Researcher: The target is a transcriptional regulator of the ArsR family, a group best known as DNA-binding repressors, and the sequence may cover only one domain of it. The binder is a 93-residue minibinder. The two starting sequences are these.

Target: MKGTPIMNQKELEHDEIKILQETLLAEDEYTDLSMLFKMFADPTRLRIFTILSHQTVCVDDLAEILGMTQSAVSHQLASLRKMNLVRSSKVGKNAYYQLADSHVMQIFSQALDHVKE
Starting binder: MSVKEALKRIFADHGLESSDQSNLFMGLIYLIQAYEEGELMPEDEEDRELAENALAVVDSMSPEEREVLFAYMVENSGISAEEAAALRKILKI

Here is the predicted structure of the unmutated complex.
């Protein structure tokens, strides 16, 4: 009975495989989730998220902070807004941008914490 | 004279301040997005207002000034070749 230092691993039973198969999402849900992560997979957008996680800002200020043209920032914000990752609020003539909701904030913050570990 | 310097002069000539310039770029980008979806105008009311205001500014520009704006956006906005093609149609150049 001595000298079995390695624990046996068991392959899943057919019933267990079937149960796990049923945990898979619908195909369109994976498409939506994949698109969300693709929007995060861009260093410029991540820099925008960093700023917006701390402060609501307008295009002019964001362009200055990031060292980008106003037109380049506008292009990024338009894409992010279309995907519901940022939202805008008008105060008079000026539009101010922030992360769209607490879920977007949580996704960014958790990913950042993981990378910093 | 660089495209960037030429556009700064055009903006000054048209009395466009920094927020007006940001609104112009945003409106044009919304028009590009609508065009890519097979539409003439954004569906969202606020986006449509920016798009309409952008078109009014473009209408006040000469064809030569529109070519400068186009060149600037191609060089500085990160727009794709497809977006640039849409922009040419929007600017009527």

Where on the target does the binder sit?

Modeller: Mostly on helices, around Val59, Asp60 and the stretch from Gln70 to Lys82, with a neighbouring strand region that includes Ser88, Lys90 and Tyr97. Much of it is polar, and Arg81, Lys82, Lys90 and Lys93 add positive charge. The binder's helix 2 lies across the site: its Ser18 and Ser22 hydrogen-bond to the target's Asp60 and Gln70, while its Phe25, Met26 and Ile29 pack further along. Binder acids pair with the target's basic residues, and the binder's Ser77, Ile79 and Glu83 meet Ser71 and His75.

Researcher: How far can these contacts and outcomes be trusted?

Modeller: They are computed, not measured: a structure prediction model judges each interface, and every effect on binding is read from that judgement. Whether any of these designs really binds is unknown.

Researcher: Start with Asp47Arg/Ile79Tyr. In the working design, binder Asp47 on helix 3 forms a salt bridge with target Arg81, and binder Ile79, in a loop, packs on target His75.

Modeller: The variant ranks far lower in silico, so the working design stays as it was. Neither new side chain settles into a reliable predicted position. A likely factor is charge, since Arg47 would put a positive group where an acid had met Arg81. The two mutations came together, so Tyr79's share is unknown.

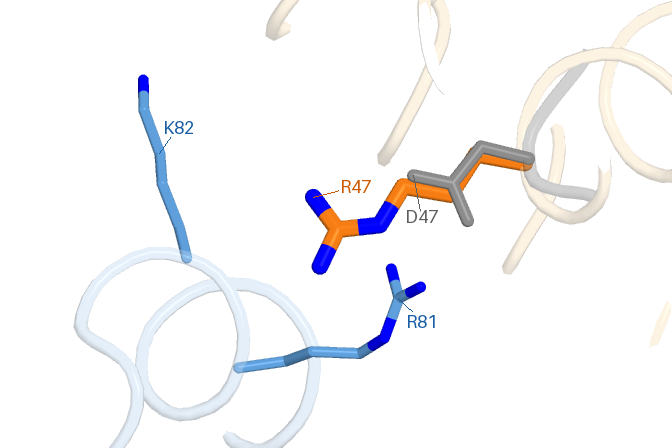
Asp47Arg beside target Arg81 and Lys82, with the old side chain in gray, the new one in orange and the target's residues in blue. These views use one predicted model apiece and draw its polar contacts as dashes; the text goes by what most predictions agree on, which may be fewer bonds.

Researcher: Next is Gln33Glu, on helix 2 of the binder. Gln33 has only marginal contact with target Ala78, Ser79 and Lys82.

Modeller: This mutation is predicted to be tolerated, with no real change in rank, and the working design keeps Gln33. Glu33 still grazes Ala78 and Ser79, but no salt bridge with Lys82 appears. Binder Tyr30 loses its packing on Ala78. The small effect probably reflects how little position 33 was contributing in this pose.

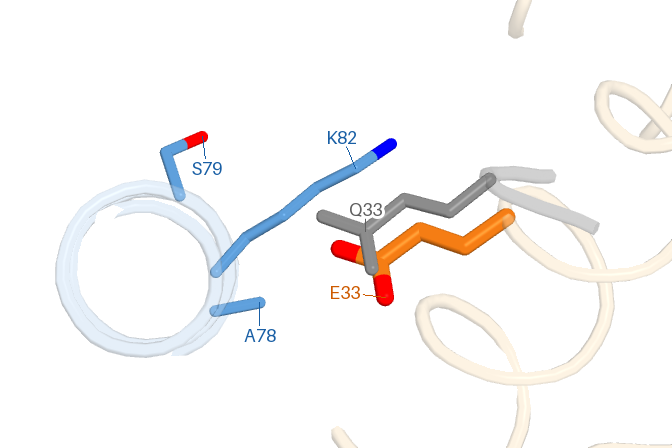
Gln33Glu near target Ala78, Ser79 and Lys82.

Researcher: What about Asp47Glu, which keeps the acid opposite target Arg81 but lengthens its side chain?

Modeller: It outperforms the working design in silico and replaces it, so Glu47 is carried forward. Glu47 keeps the salt bridge with Arg81 and now packs against it too. Elsewhere, binder Glu46 gains a salt bridge with Arg81 and a hydrogen bond to Ser88, and binder Glu49 pairs with Lys90; Tyr30's hydrogen bond to Arg81 disappears. The extra length of glutamate may suit this spot better while preserving the charge.

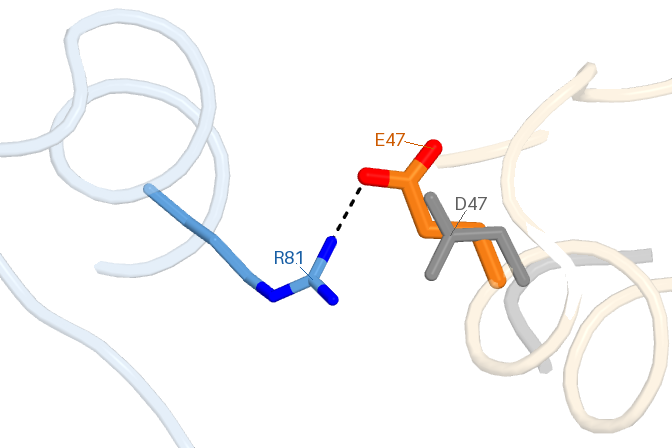
Asp47Glu facing target Arg81.

Researcher: Then Asp44Ala/Glu46Lys. Both of these binder acids now form salt bridges with target Arg81, and Glu46 also hydrogen-bonds to Ser88.

Modeller: The pair is predicted to be damaging, and the working design is unchanged. Neither Ala44 nor Lys46 keeps a steady contact with the target, and the binder's whole pose shifts. One plausible reason is the loss of two negative charges near Arg81, though the data can't divide the blame between the mutations.

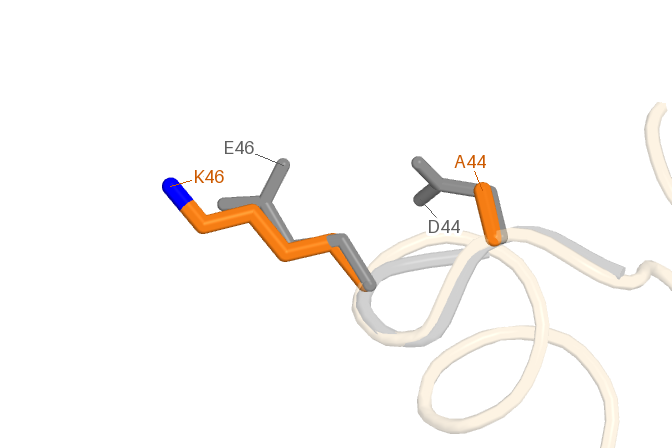
Asp44Ala and Glu46Lys, with no target residue close enough to be drawn.

Researcher: Back to helix 2, with Met26Glu/Ile29Met. Met26 packs on target Ser74, and Ile29 on Ser74 and His75.

Modeller: This variant underperforms the working design, which stays in place. Met29 covers the same two target residues that Ile29 did. Glu26, by contrast, makes only glancing contact with Val59, Ser74, Ala95 and Tyr97. Binder Tyr30 gains a hydrogen bond to Tyr97, while Glu46 loses the one to Ser88. A charged group replacing a greasy one at 26 is a reasonable suspect, but this pair alone can't establish it.

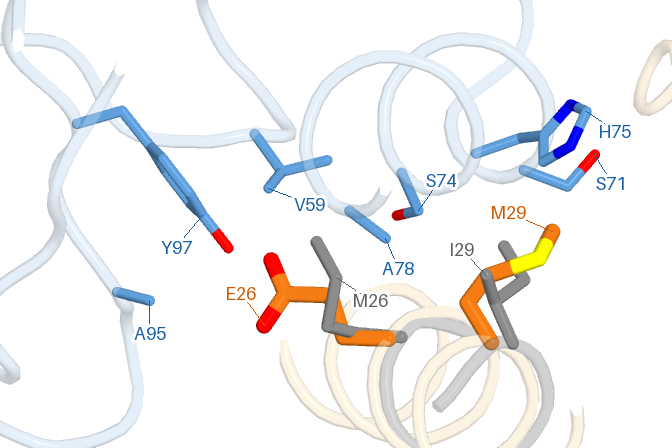
Met26Glu and Ile29Met among target residues including Ser74, His75 and Tyr97.

Researcher: Now Met26Glu by itself, with Ile29 left in place.

Modeller: The single mutation is expected to hurt binding, and the working design keeps Met26. Glu26 trades packing on Ser74 for a hydrogen bond to target Tyr97, and Glu46 again loses its bond to Ser88. The new polar contact apparently doesn't repay the lost hydrophobic one. This also shows that the glutamate is harmful in the model without any change at 29.

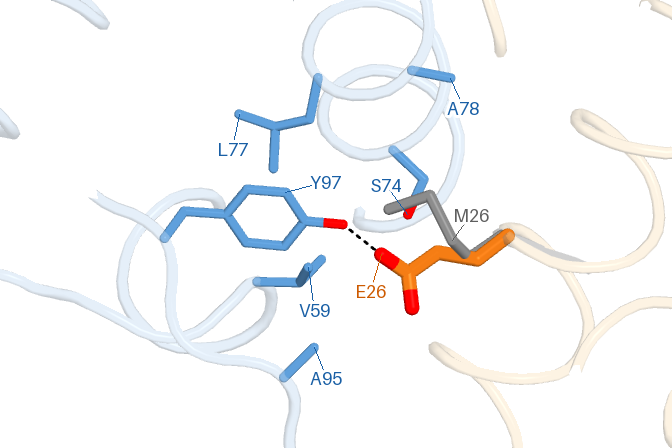
Met26Glu near target Ser74, Leu77 and Tyr97.

Researcher: And Ala12Arg/Met26Glu? Ala12 is on helix 1 and has no steady contact with the target.

Modeller: It ranks lower than the working design, which again stands. Arg12 finds no steady partner on the target either, and Glu26 repeats its hydrogen bond to Tyr97. The losses are Glu46's bond to Ser88 and the hydrogen bond from the backbone of binder Gly78 to His75. Met26Glu is damaging alone, so the same loss of hydrophobic packing probably matters here; what Arg12 adds is unclear.

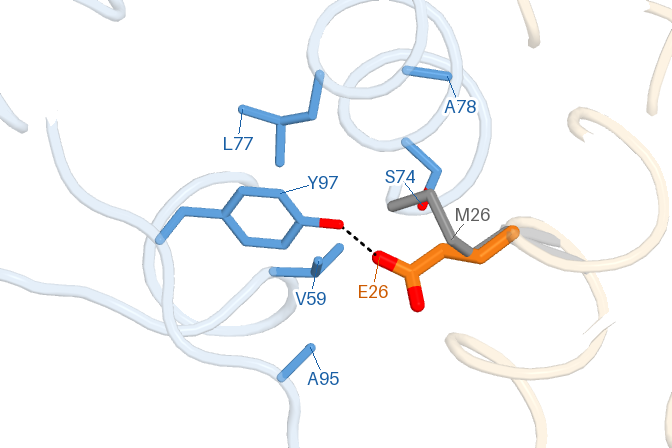
Met26Glu, from the variant that also carries Ala12Arg, near target Ser74, Ala78 and Tyr97.

Researcher: One turn earlier on that helix is Phe25, packed on target Gln70 and Ser71. The mutation is Phe25Met.

Modeller: The modelled interaction gets much weaker, and Phe25 remains. Met25 still packs on Ser71 but no longer on Gln70. Nearby, binder Ser18 loses its hydrogen bond to Gln70, and Ser22 its packing on Val59. Methionine is hydrophobic too, so the flat aromatic ring may be what this position needs.

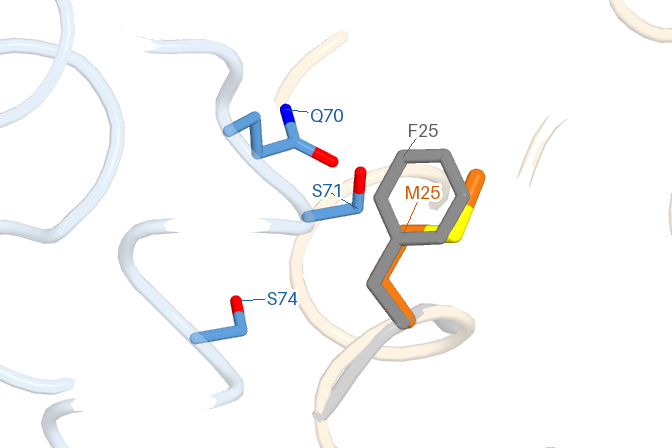
Phe25Met near target Gln70, Ser71 and Ser74.

Researcher: Next, Ile29Met/Lys89Arg. Ile29 packs on target Ser74 and His75, while Lys89, on helix 5, has no steady target contact.

Modeller: The pair is predicted to be advantageous, and both mutations enter the working design. Met29 keeps the packing on Ser74 and His75, and Arg89 still touches nothing steadily. The gains lie elsewhere on the binder: Ser19's backbone hydrogen-bonds to Asp60, Met26 packs on Ala78, and Tyr30 packs on Arg81. Asn76 gives up its packing on Thr69. Methionine's flexibility might help helix 2 settle, but neither mutation was tested alone, so the credit stays shared.

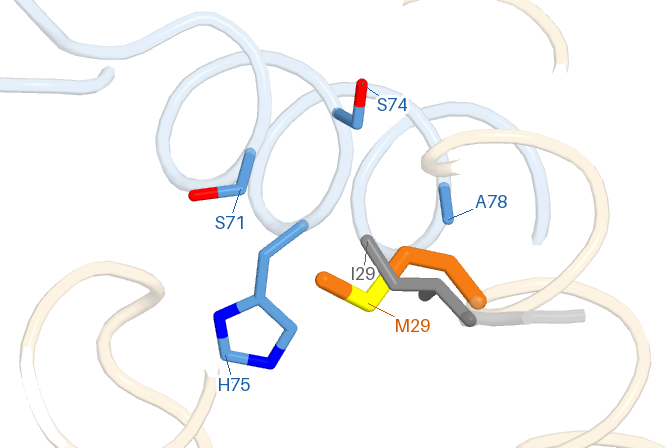
Ile29Met near target Ser71, Ser74, His75 and Ala78.

Researcher: Consider Glu37Met/Glu49Met. Binder Glu37 forms a salt bridge with target Lys82, and Glu49 with Lys90.

Modeller: It falls far below the working design, which keeps both glutamates. Neither methionine holds a steady contact with the target, so both salt bridges are gone. Methionine has no charge to offer a lysine, which probably explains much of the drop, although the two positions can't be separated.

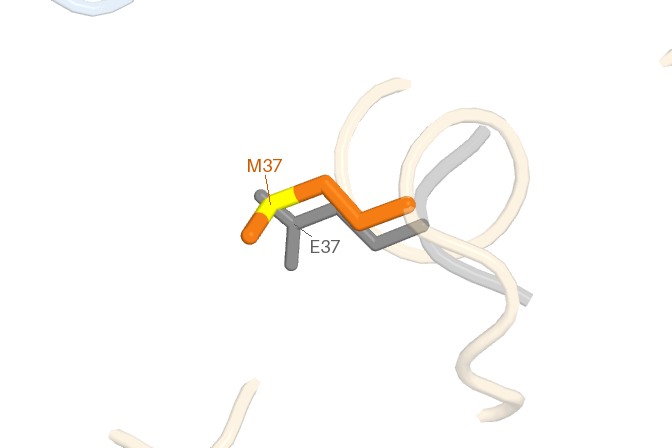
Glu37Met, with no target residue close enough to be drawn.

Researcher: Phe25Leu/Tyr30Phe changes two rings on helix 2. Tyr30 now packs on target Ala78 and Arg81 and hydrogen-bonds to Tyr97.

Modeller: The variant is expected to hurt binding badly, so Phe25 and Tyr30 stay. Leu25 still packs on Gln70 and Ser71, and Phe30 on Ala78 and Arg81, but the bond to Tyr97 is lost, as phenylalanine has no hydroxyl. Backbone hydrogen bonds from binder Ser18, Ser19 and Gly78 vanish as well, while Asn76 gains contacts with Thr69 and Ala72. How much each mutation costs is unresolved.

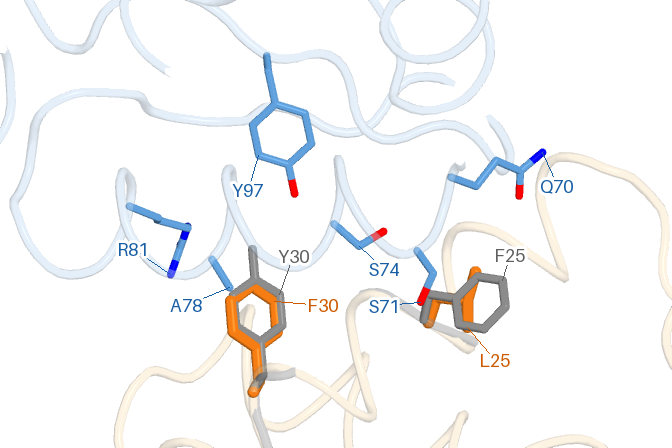
Phe25Leu and Tyr30Phe among target residues including Gln70, Ser71, Arg81 and Tyr97.

Researcher: Asp44Thr returns to the loop acid that pairs with target Arg81, this time as a single mutation.

Modeller: It ranks lower than the working design, and Asp44 is retained. Thr44 only brushes against Arg81, and the salt bridge is lost. Threonine is polar but uncharged, so the negative charge itself appears to count here.

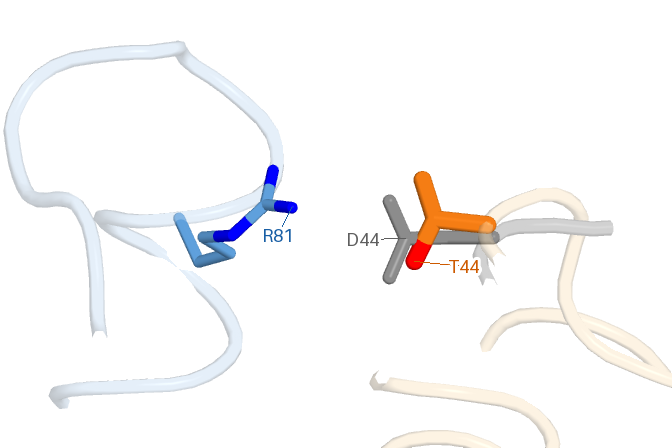
Asp44Thr beside target Arg81.

Researcher: Now Gln33Leu/Ser77Leu. In the current pose Gln33's side chain hydrogen-bonds to the backbone of target Ala78 and packs on Ala78 and Lys82. Ser77, in a loop, packs on and hydrogen-bonds to Ser71, and its backbone bonds to His75.

Modeller: In silico this variant does far worse, and the working design doesn't change. Neither leucine has a dependable predicted placement. Both replacements remove side-chain hydrogen bonding, a likely problem at a polar surface, but this result can't say which position matters more.

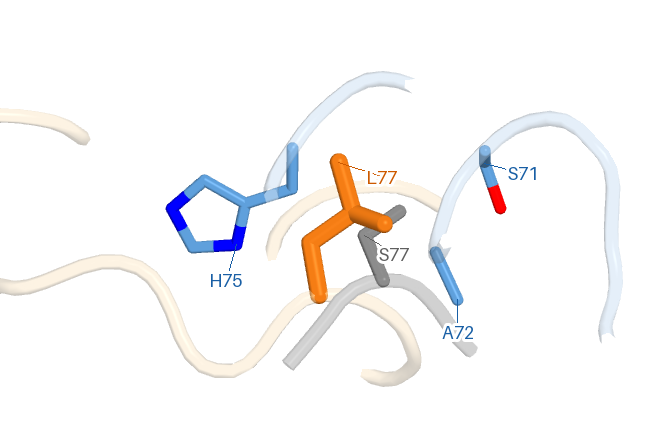
Ser77Leu near target Ser71, Ala72 and His75.

Researcher: Ser22Tyr/Met29Ile puts a large ring on helix 2 and restores the original isoleucine at 29. Ser22 packs on target Val59 and hydrogen-bonds to Asp60 and Gln70.

Modeller: The modelled interaction is far weaker, so Ser22 and Met29 both remain. The model can't place either new side chain with confidence. Tyrosine's bulk at a position occupied by a small serine is a plausible cause, yet the change at 29 clouds the reading.

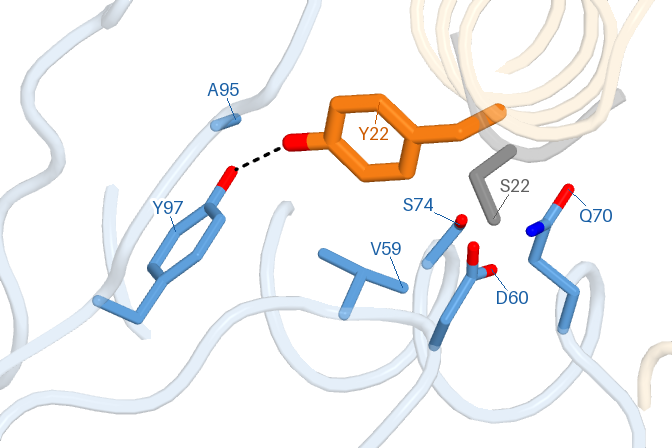
Ser22Tyr near target Val59, Asp60, Gln70 and Tyr97.

Researcher: What of Ser19Ile/Glu46Lys? Ser19 contributes a backbone hydrogen bond to target Asp60, and Glu46 pairs with Arg81 and bonds to Ser88.

Modeller: A severe loss is predicted, and neither mutation is kept. Ile19 packs on target Lys93 and Asn94 instead of bonding to Asp60. Lys46's side chain still hydrogen-bonds to the backbone of Ser88, but its salt bridge with Arg81 is gone, as is Tyr30's bond to Tyr97. Placing a lysine near an arginine probably contributes through like charge, though Ile19 may share the damage.

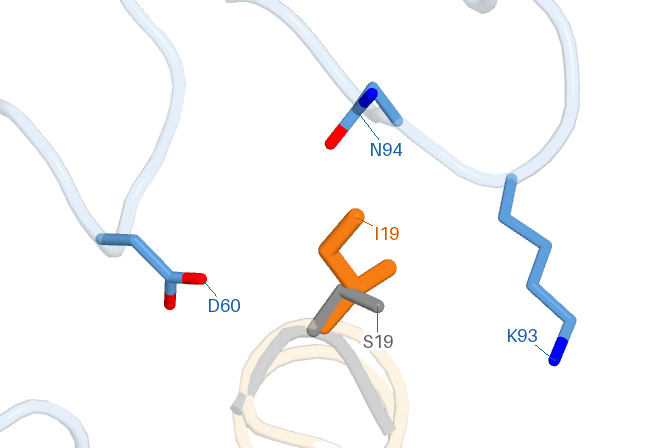
Ser19Ile near target Asp60, Lys93 and Asn94.

Researcher: Take Ser77Ile, alone, in the loop that meets target Ser71 and His75.

Modeller: This single mutation is predicted to be highly damaging, so Ser77 stays. Isoleucine gets no confident position, and serine's contacts with Ser71 and His75 can't be counted on. Its side chain is larger and can't hydrogen-bond, which may be enough to disturb this tight polar contact.

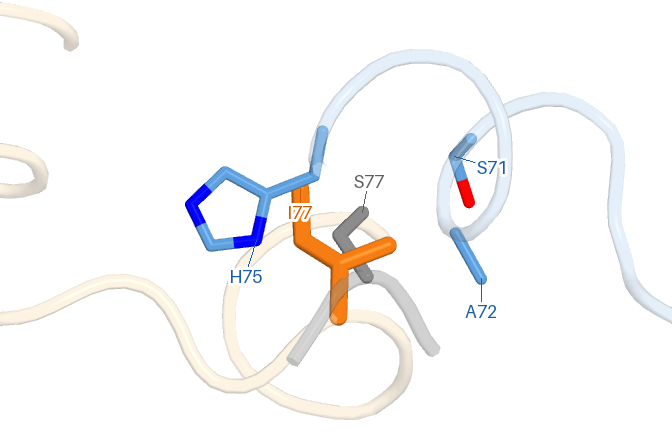
Ser77Ile near target Ser71, Ala72 and His75.

Researcher: And Ser22Tyr without the change at 29?

Modeller: It too ranks far below the working design, which keeps Ser22. Again the tyrosine has no trustworthy placement against Val59, Asp60 and Gln70. The ring is therefore harmful in the model even with Met29 present, and its size is the simplest explanation.

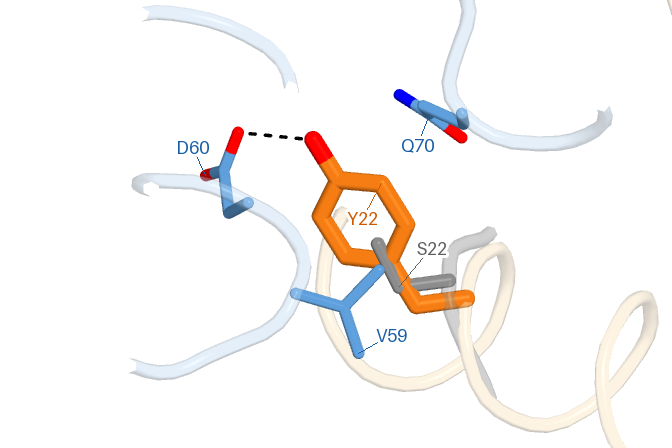
Ser22Tyr near target Val59, Asp60 and Gln70.

Researcher: Gly78Leu is next. Gly78 sits beside Ser77, and its backbone hydrogen-bonds to target His75.

Modeller: The outcome is much worse in silico, and Gly78 is retained. Leu78 can't be positioned reliably. Glycine has no side chain, so leucine's added bulk may crowd the loop against the target.

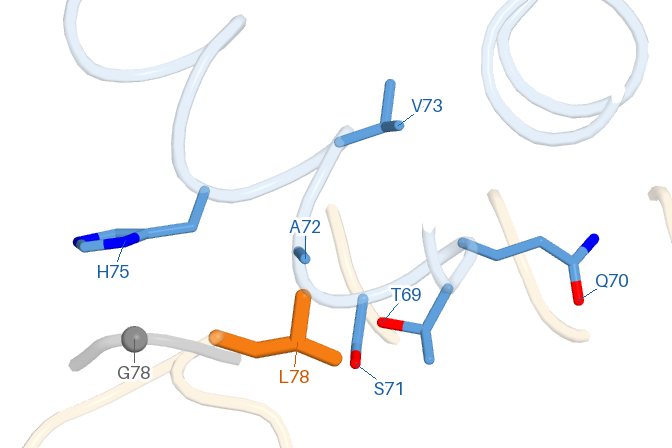
Gly78Leu near target residues including Thr69, Ser71 and His75.

Researcher: Which design is the best overall, then?

Modeller: The one carrying Ile29Met, Asp47Glu and Lys89Arg. It ranks far above the starting design, and its interface is predicted with confidence.

Final binder: MSVKEALKRIFADHGLESSDQSNLFMGLMYLIQAYEEGELMPEDEEERELAENALAVVDSMSPEEREVLFAYMVENSGISAEEAAALRRILKI

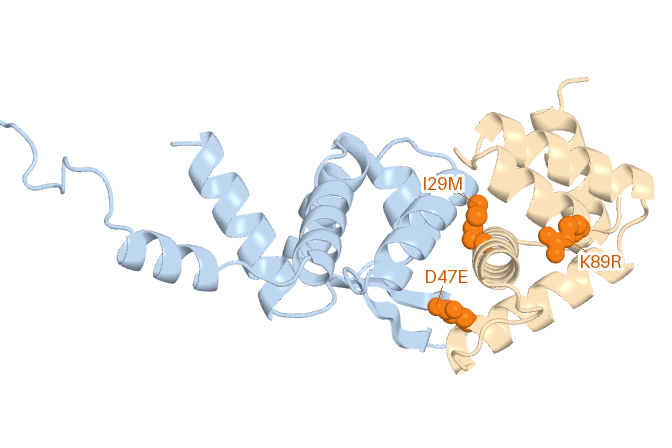
The whole final complex, with the target in pale blue, the binder in pale orange and the side chains that differ from the start shown as orange spheres.

Researcher: What does this target want from a binder?

Modeller: The predictions favor acids facing its basic patch. Asp44 pairs with Arg81, and losing its charge hurts. At 47, glutamate does better than aspartate, while arginine fares badly in a paired variant. Glu37, Glu46 and Glu49 also look worth keeping, though each was changed only alongside another residue.

Researcher: And along helix 2?

Modeller: Position 25 favors phenylalanine: methionine alone does far worse, and leucine also fails, though paired with Tyr30Phe. Position 26 favors a hydrophobic side chain over glutamate. Met29 belongs to an improved pair, so its own benefit is unproven. Tyr30 combines packing with a hydrogen bond to Tyr97, but its hydroxyl was never tested separately. Gln33 tolerated glutamate in an earlier pose; its later contacts suggest a polar side chain, without proving the need for one.

Researcher: What should be avoided?

Modeller: Bulk at the tight polar contacts. The predictions favor a small serine at 22, where it meets Val59, Asp60 and Gln70, and at 77, where it meets Ser71 and His75, with glycine at 78. They also disfavor positive charge near Arg81 and uncharged replacements for the acids that pair with it. Residues 12 and 89 make no steady contact with the target, so these results give little guidance there.